Mutating a minibinder against a bacterial thioredoxin

The starting binder, a 72-residue minibinder, covered a helix and the neighbouring loop of a bacterial thioredoxin, a surface where basic side chains lay beside exposed hydrophobic ones. All structures and binding outcomes here were computed predictions, and none was measured experimentally.

Target sequence: MLELTKDNFEKEVTKSEGLVVVDFWSESCDRCLEIMPDVKELAENYSDSAKFAKLDIKGNRRLAIGQKVLGLPSIVFYKDGEKVEHLSGEDLEIEDIENTLNEMI

Starting binder: QYHFDLENPEDREIFRQMVILYHELLADPKKSDKEKAEILMEVVLDFPNLFKYPSARRFVRDVIELYRRATQ

Binder I14, M18, L21, L25, I39, V43 and F47 lay over target I65 and L70. Beside this patch, binder D11 and D46 formed salt bridges with target R62 and R61, respectively. Each round was compared with the parent, the best design up to that point. Mutations always refer to the binder.

Round 1. F4M changed a loop residue that grazed target R62, and M18L a first-helix residue resting on target I65. The variant ranked worse and could not be placed confidently on the target. Branched leucine may have fitted I65 less well than flexible methionine, but the two mutations were not separated.

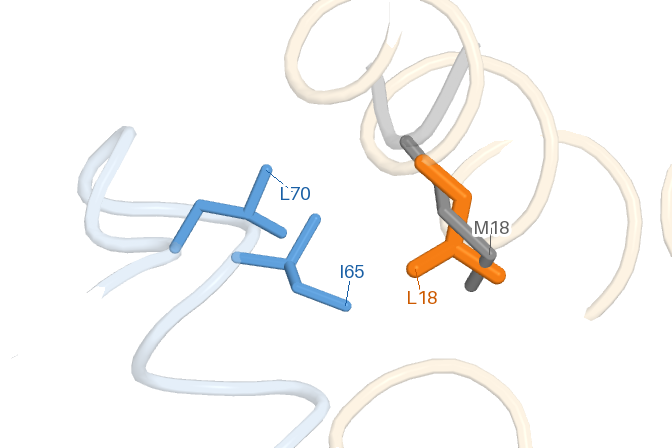
M18L overlaid on the parent's pose near target I65 and L70, with the old side chain gray, the new one orange and target residues blue. These views use one predicted model apiece and draw its polar contacts as dashes; some don't hold up in repeat predictions, and the text doesn't count them.

Round 2. Y2T replaced a tyrosine that lay against target G59 and R62 and hydrogen-bonded to the G59 backbone, while E35N replaced a second-helix glutamate near target E90. The pair was predicted to improve binding and became the parent. T2 made no lasting contact, and N35 only brushed E90. Relief of repulsion between the acids was a plausible cause, though neither mutation was tested alone.

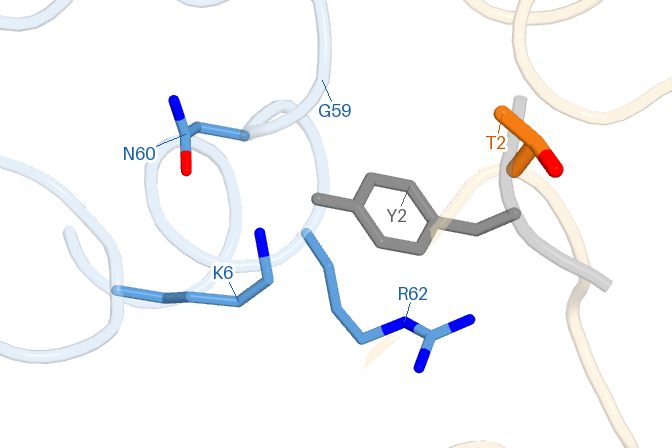
Y2T near target K6, G59, N60 and R62.

Round 3. L25P altered a first-helix leucine that leaned on target L70. This was a far poorer predicted binder, with no reliable pose. Proline probably both reduced the hydrophobic contact and disturbed the helix, since it lacks a backbone NH.

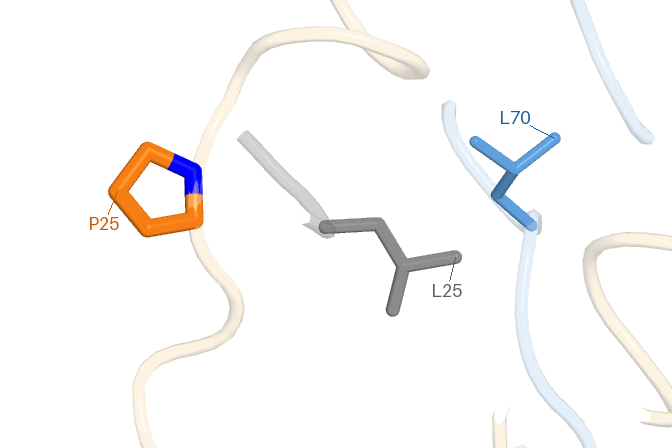
L25P beside target L70.

Round 4. I39F put an aromatic ring in the second helix, where isoleucine had sat against target L70 and G71. The variant ranked far worse, and its placement was uncertain. The ring may have been too bulky for a site so close to the target backbone.

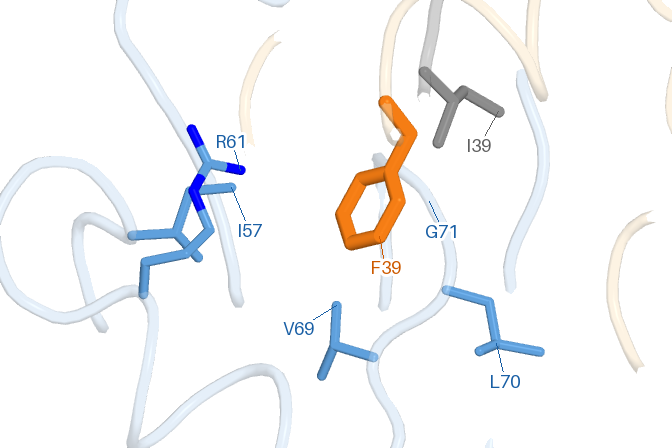
I39F among target I57, R61, V69, L70 and G71.

Round 5. H3E changed a residue whose backbone hydrogen-bonded to target R62, and K31S a loop lysine with no persistent target contact. Together they ranked far better and were carried forward. E3 only skimmed R62, but S31 hydrogen-bonded to the backbone of target E90. Binder K30 gained backbone hydrogen bonds with target S88 and E90, and binder L25 reached target G71. Meanwhile binder I39 and V43 lost contact with target L70, and binder F47 with target I65. The newly anchored loop seemed to outweigh those losses, although the credit could not yet be divided.

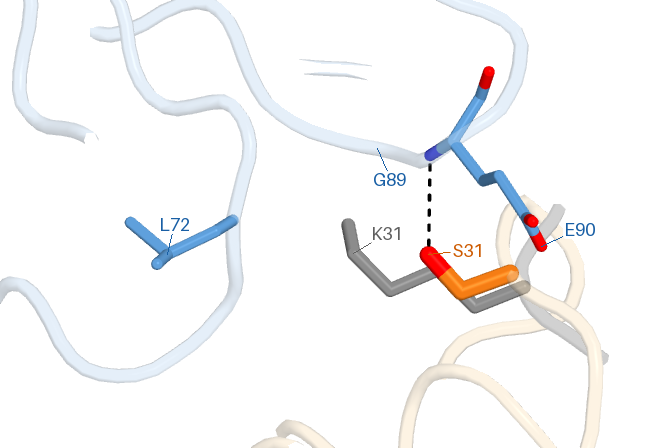
K31S near target L72, G89 and E90, with the old binder overlaid on the new pose.

Round 6. F47W enlarged a loop residue that by then touched target R61 and R62. Predicted binding improved, and the variant became the parent. W47 lay against R61 alone, and binder E38 came near the like-charged target D30. The broader ring may have offered a better face to the arginine.

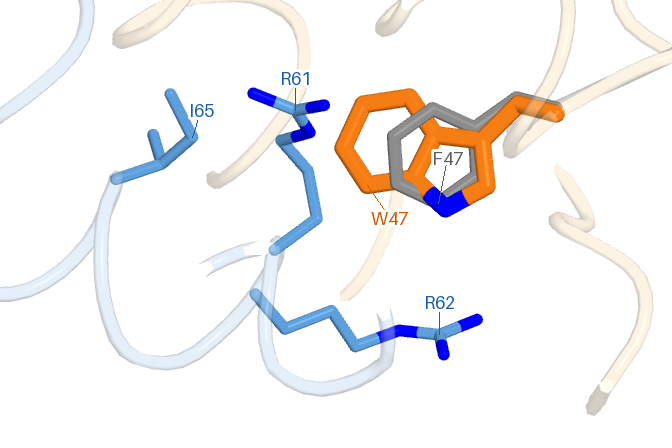
F47W beside target R61, R62 and I65.

Round 7. T2Y and N35E restored the starting residues where threonine grazed target R62 and asparagine rested on target E90. The result was a far poorer predicted binder that lacked a dependable pose. This agreed with round 2 and with an acid at 35 being repelled by E90, but the tyrosine could also have contributed.

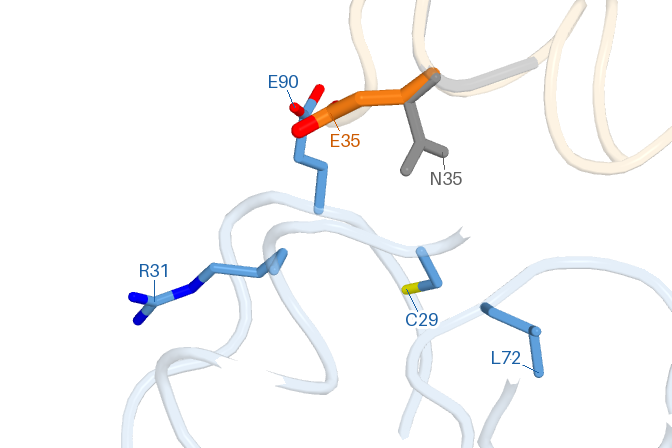
N35E overlaid on the parent's pose near target C29, R31, L72 and E90.

Round 8. F4M was tried alone, replacing the phenylalanine at the fringe of target R62. It ranked better and was kept. M4 touched R62 just as lightly, so the contacts did not explain the gain. The result cast suspicion on M18L in round 1, although that parent had been different.

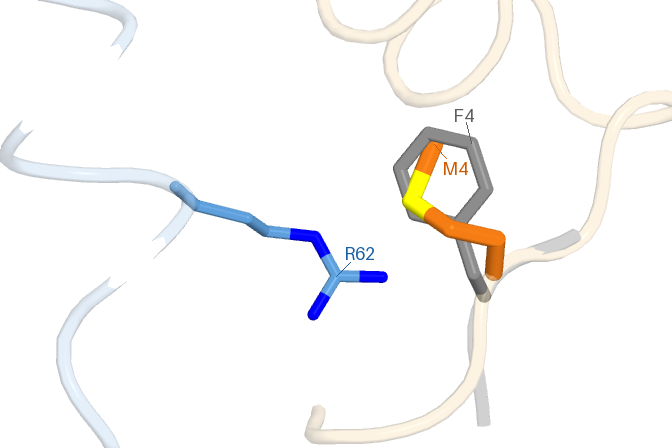
F4M beside target R62.

Round 9. E3N and M4Y changed a glutamate whose backbone now hydrogen-bonded to target R62 and the methionine that brushed it. The pair was predicted to impair binding severely. Y4 settled against R62, but N3 lost the hydrogen bond, binder I14 left R62, and binder N35 lost a hydrogen bond to the backbone of target L72. Either the ring or the loss of an acid near the arginine may have shifted the binder.

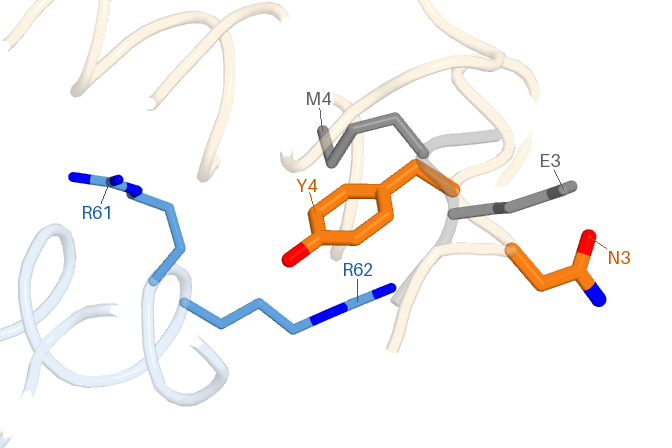
M4Y and E3N near target R61 and R62.

Round 10. E38R reversed the charge of a second-helix residue near target D30. Predicted binding was essentially unchanged, and the parent stayed. R38 formed a salt bridge with D30 and a hydrogen bond to the backbone of target S28. Such edge contacts may have been worth little in competition with water.

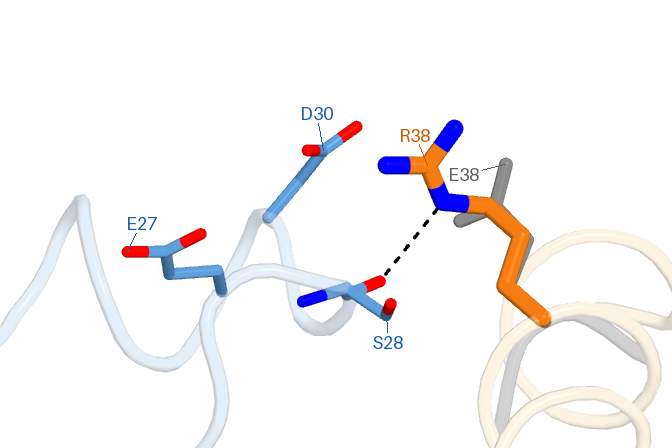
E38R near target E27, S28 and D30.

Round 11. K30R replaced the loop lysine bonded to the backbone of target S88, E90 and D91. E42D shortened a second-helix glutamate that hydrogen-bonded to target S26 and paired with target R61. The variant ranked about level and was not adopted. R30 kept the loop's bonds and added one to S88, while D42 exchanged its former partners for target S28. Both mutations may have been neutral, or their effects may have cancelled.

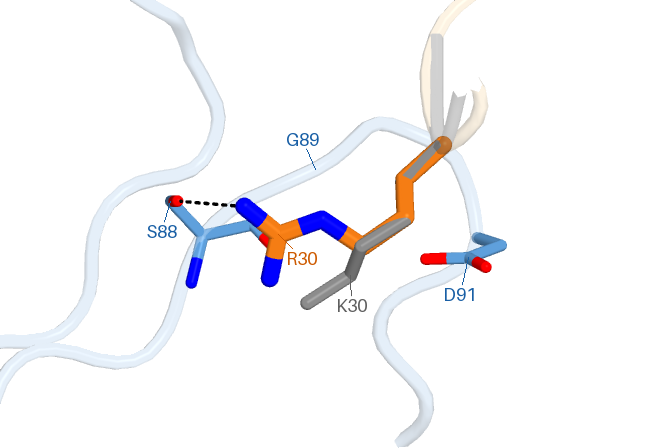
K30R beside target S88, G89 and D91.

Round 12. L40F enlarged a second-helix residue in contact with target L70. It ranked far worse. F40 still touched L70, but binder K30 lost its hydrogen bonds to target S88 and D91, and binder S31 its bond to target E90. Extra bulk at the hydrophobic patch probably displaced the binder enough to loosen the loop.

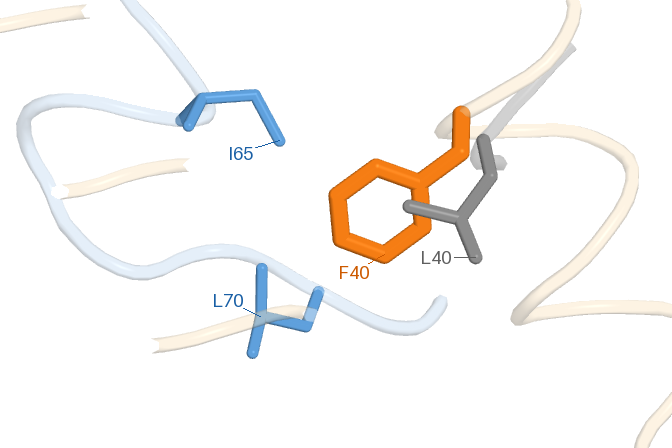
L40F near target I65 and L70, with the old binder overlaid on the new pose.

Round 13. S31K replaced the serine that hydrogen-bonded to the backbone of target E90. The mutation was predicted to impair binding. K31 found no stable partner, binder K30 lost its bonds to target S88 and E90, and binder L25 left target G71. This single reversal supported a role for serine in round 5, probably because its short hydroxyl side chain held the loop close to the target.

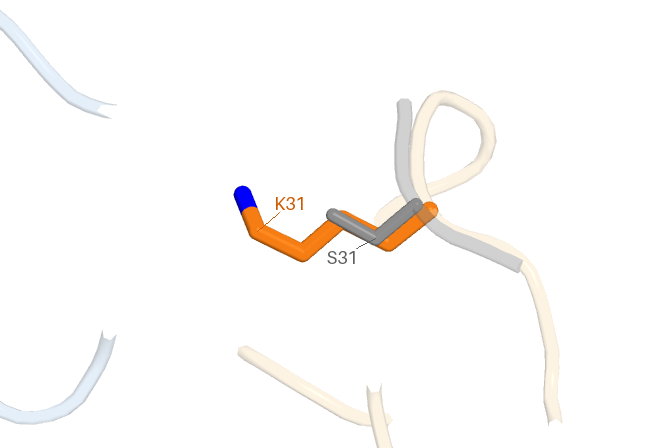
S31K, with the old binder overlaid on the new pose and no target residue near enough to draw.

Round 14. Q1N shortened the first residue, whose backbone hydrogen-bonded to target R62, and W47F shrank the ring on target R61. This made a poorer predicted binder. N1 lost steady contact, while F47 touched both arginines. Binder I14 left R62, binder N35 lost its bond to target L72, and binder E38 moved away from target D30. The outcome fitted the preference for tryptophan in round 6, though Q1N may have shared the blame.

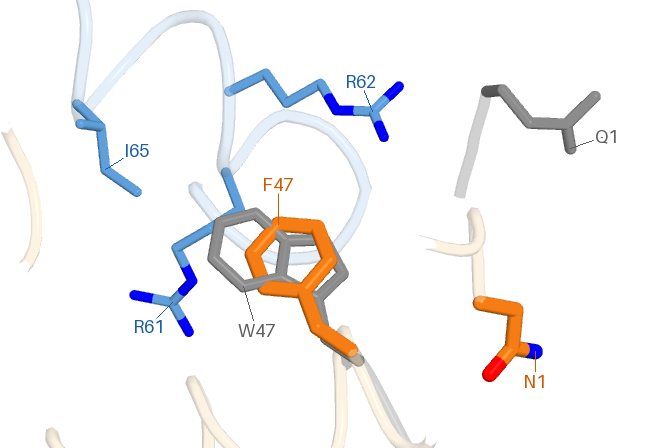
W47F and Q1N near target R61, R62 and I65.

Round 15. T2E placed an acid where threonine lightly touched target R62. The ranking hardly moved, and the parent was retained. E2 formed a salt bridge with R62, which perhaps added little because that arginine already had an acidic partner in binder D11.

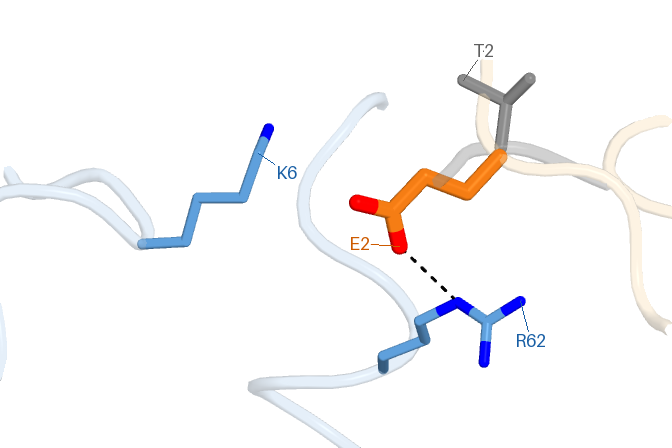
T2E near target K6 and R62.

Round 16. M4K introduced a positive charge in place of the methionine at the edge of target R62. The variant ranked far worse, with no trustworthy pose. Repulsion between lysine and arginine was a likely reason, though charge could not explain why methionine had also outranked phenylalanine.

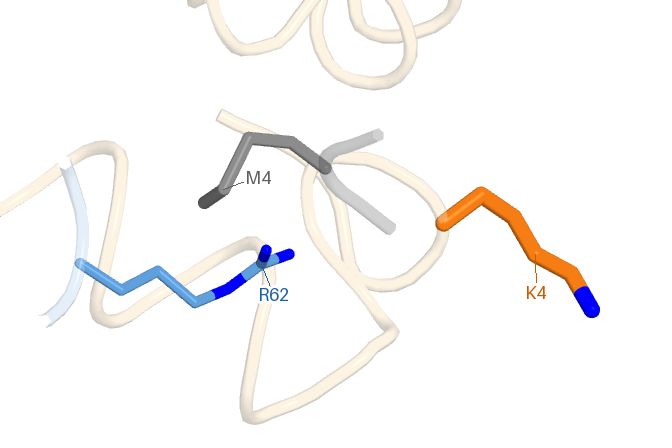
M4K overlaid on the parent's pose beside target R62.

Round 17. Q1T changed the residue whose backbone bonded to target R62, and I39F the isoleucine now lying against target L70, G71 and L72. Predicted binding was greatly impaired. T1 lost steady contact, whereas F39 additionally reached target I57, and binder W47 spread onto target R62 and I65. However, binder K30 lost its bonds to target S88 and D91, and binder S31 its bond to target E90. Round 4 made the ring the likelier cause, though Q1T was not tested alone.

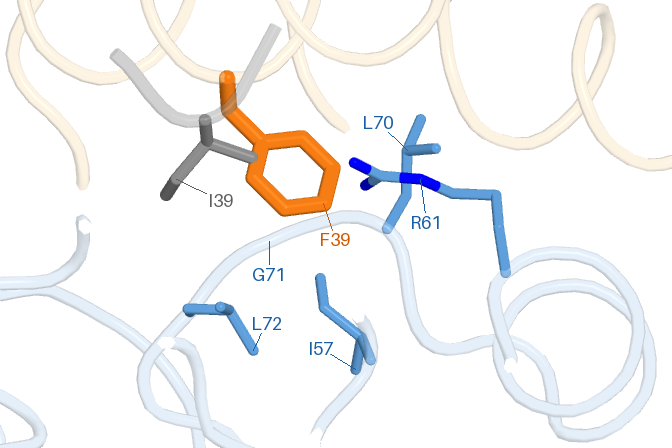
I39F among target I57, R61, L70, G71 and L72.

The best design came from round 8 and carried Y2T, H3E, F4M, K31S, E35N and F47W. It ranked far better than the start and had a confidently predicted interface.

Final binder: QTEMDLENPEDREIFRQMVILYHELLADPKSSDKNKAEILMEVVLDWPNLFKYPSARRFVRDVIELYRRATQ

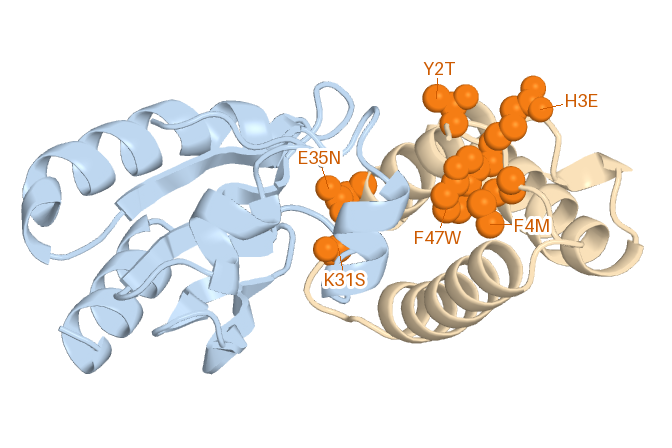
The final complex, with the target pale blue, the binder pale orange and the mutated side chains as orange spheres.

On this target, the predictions favored aliphatic side chains over target I65 and L70–L72, supplied by binder I14, M18, L21, L25, I39 and L40. Phenylalanine at binder 39 or 40 and proline at 25 were strongly disfavored.

At target R61 and R62, the best design used acids at binder 11, 42 and 46 and backbone hydrogen bonds from 1 and 3. Tryptophan was preferred at binder 47, and methionine at 4, where lysine was one to avoid. Along target S88–D91, the predictions favored a closely hydrogen-bonded binder loop with serine at 31, and probably neutral asparagine over an acid at 35. Extra salt bridges from binder 2 or 38 brought no predicted gain, and variants that added hydrophobic bulk but loosened the loop ranked far worse.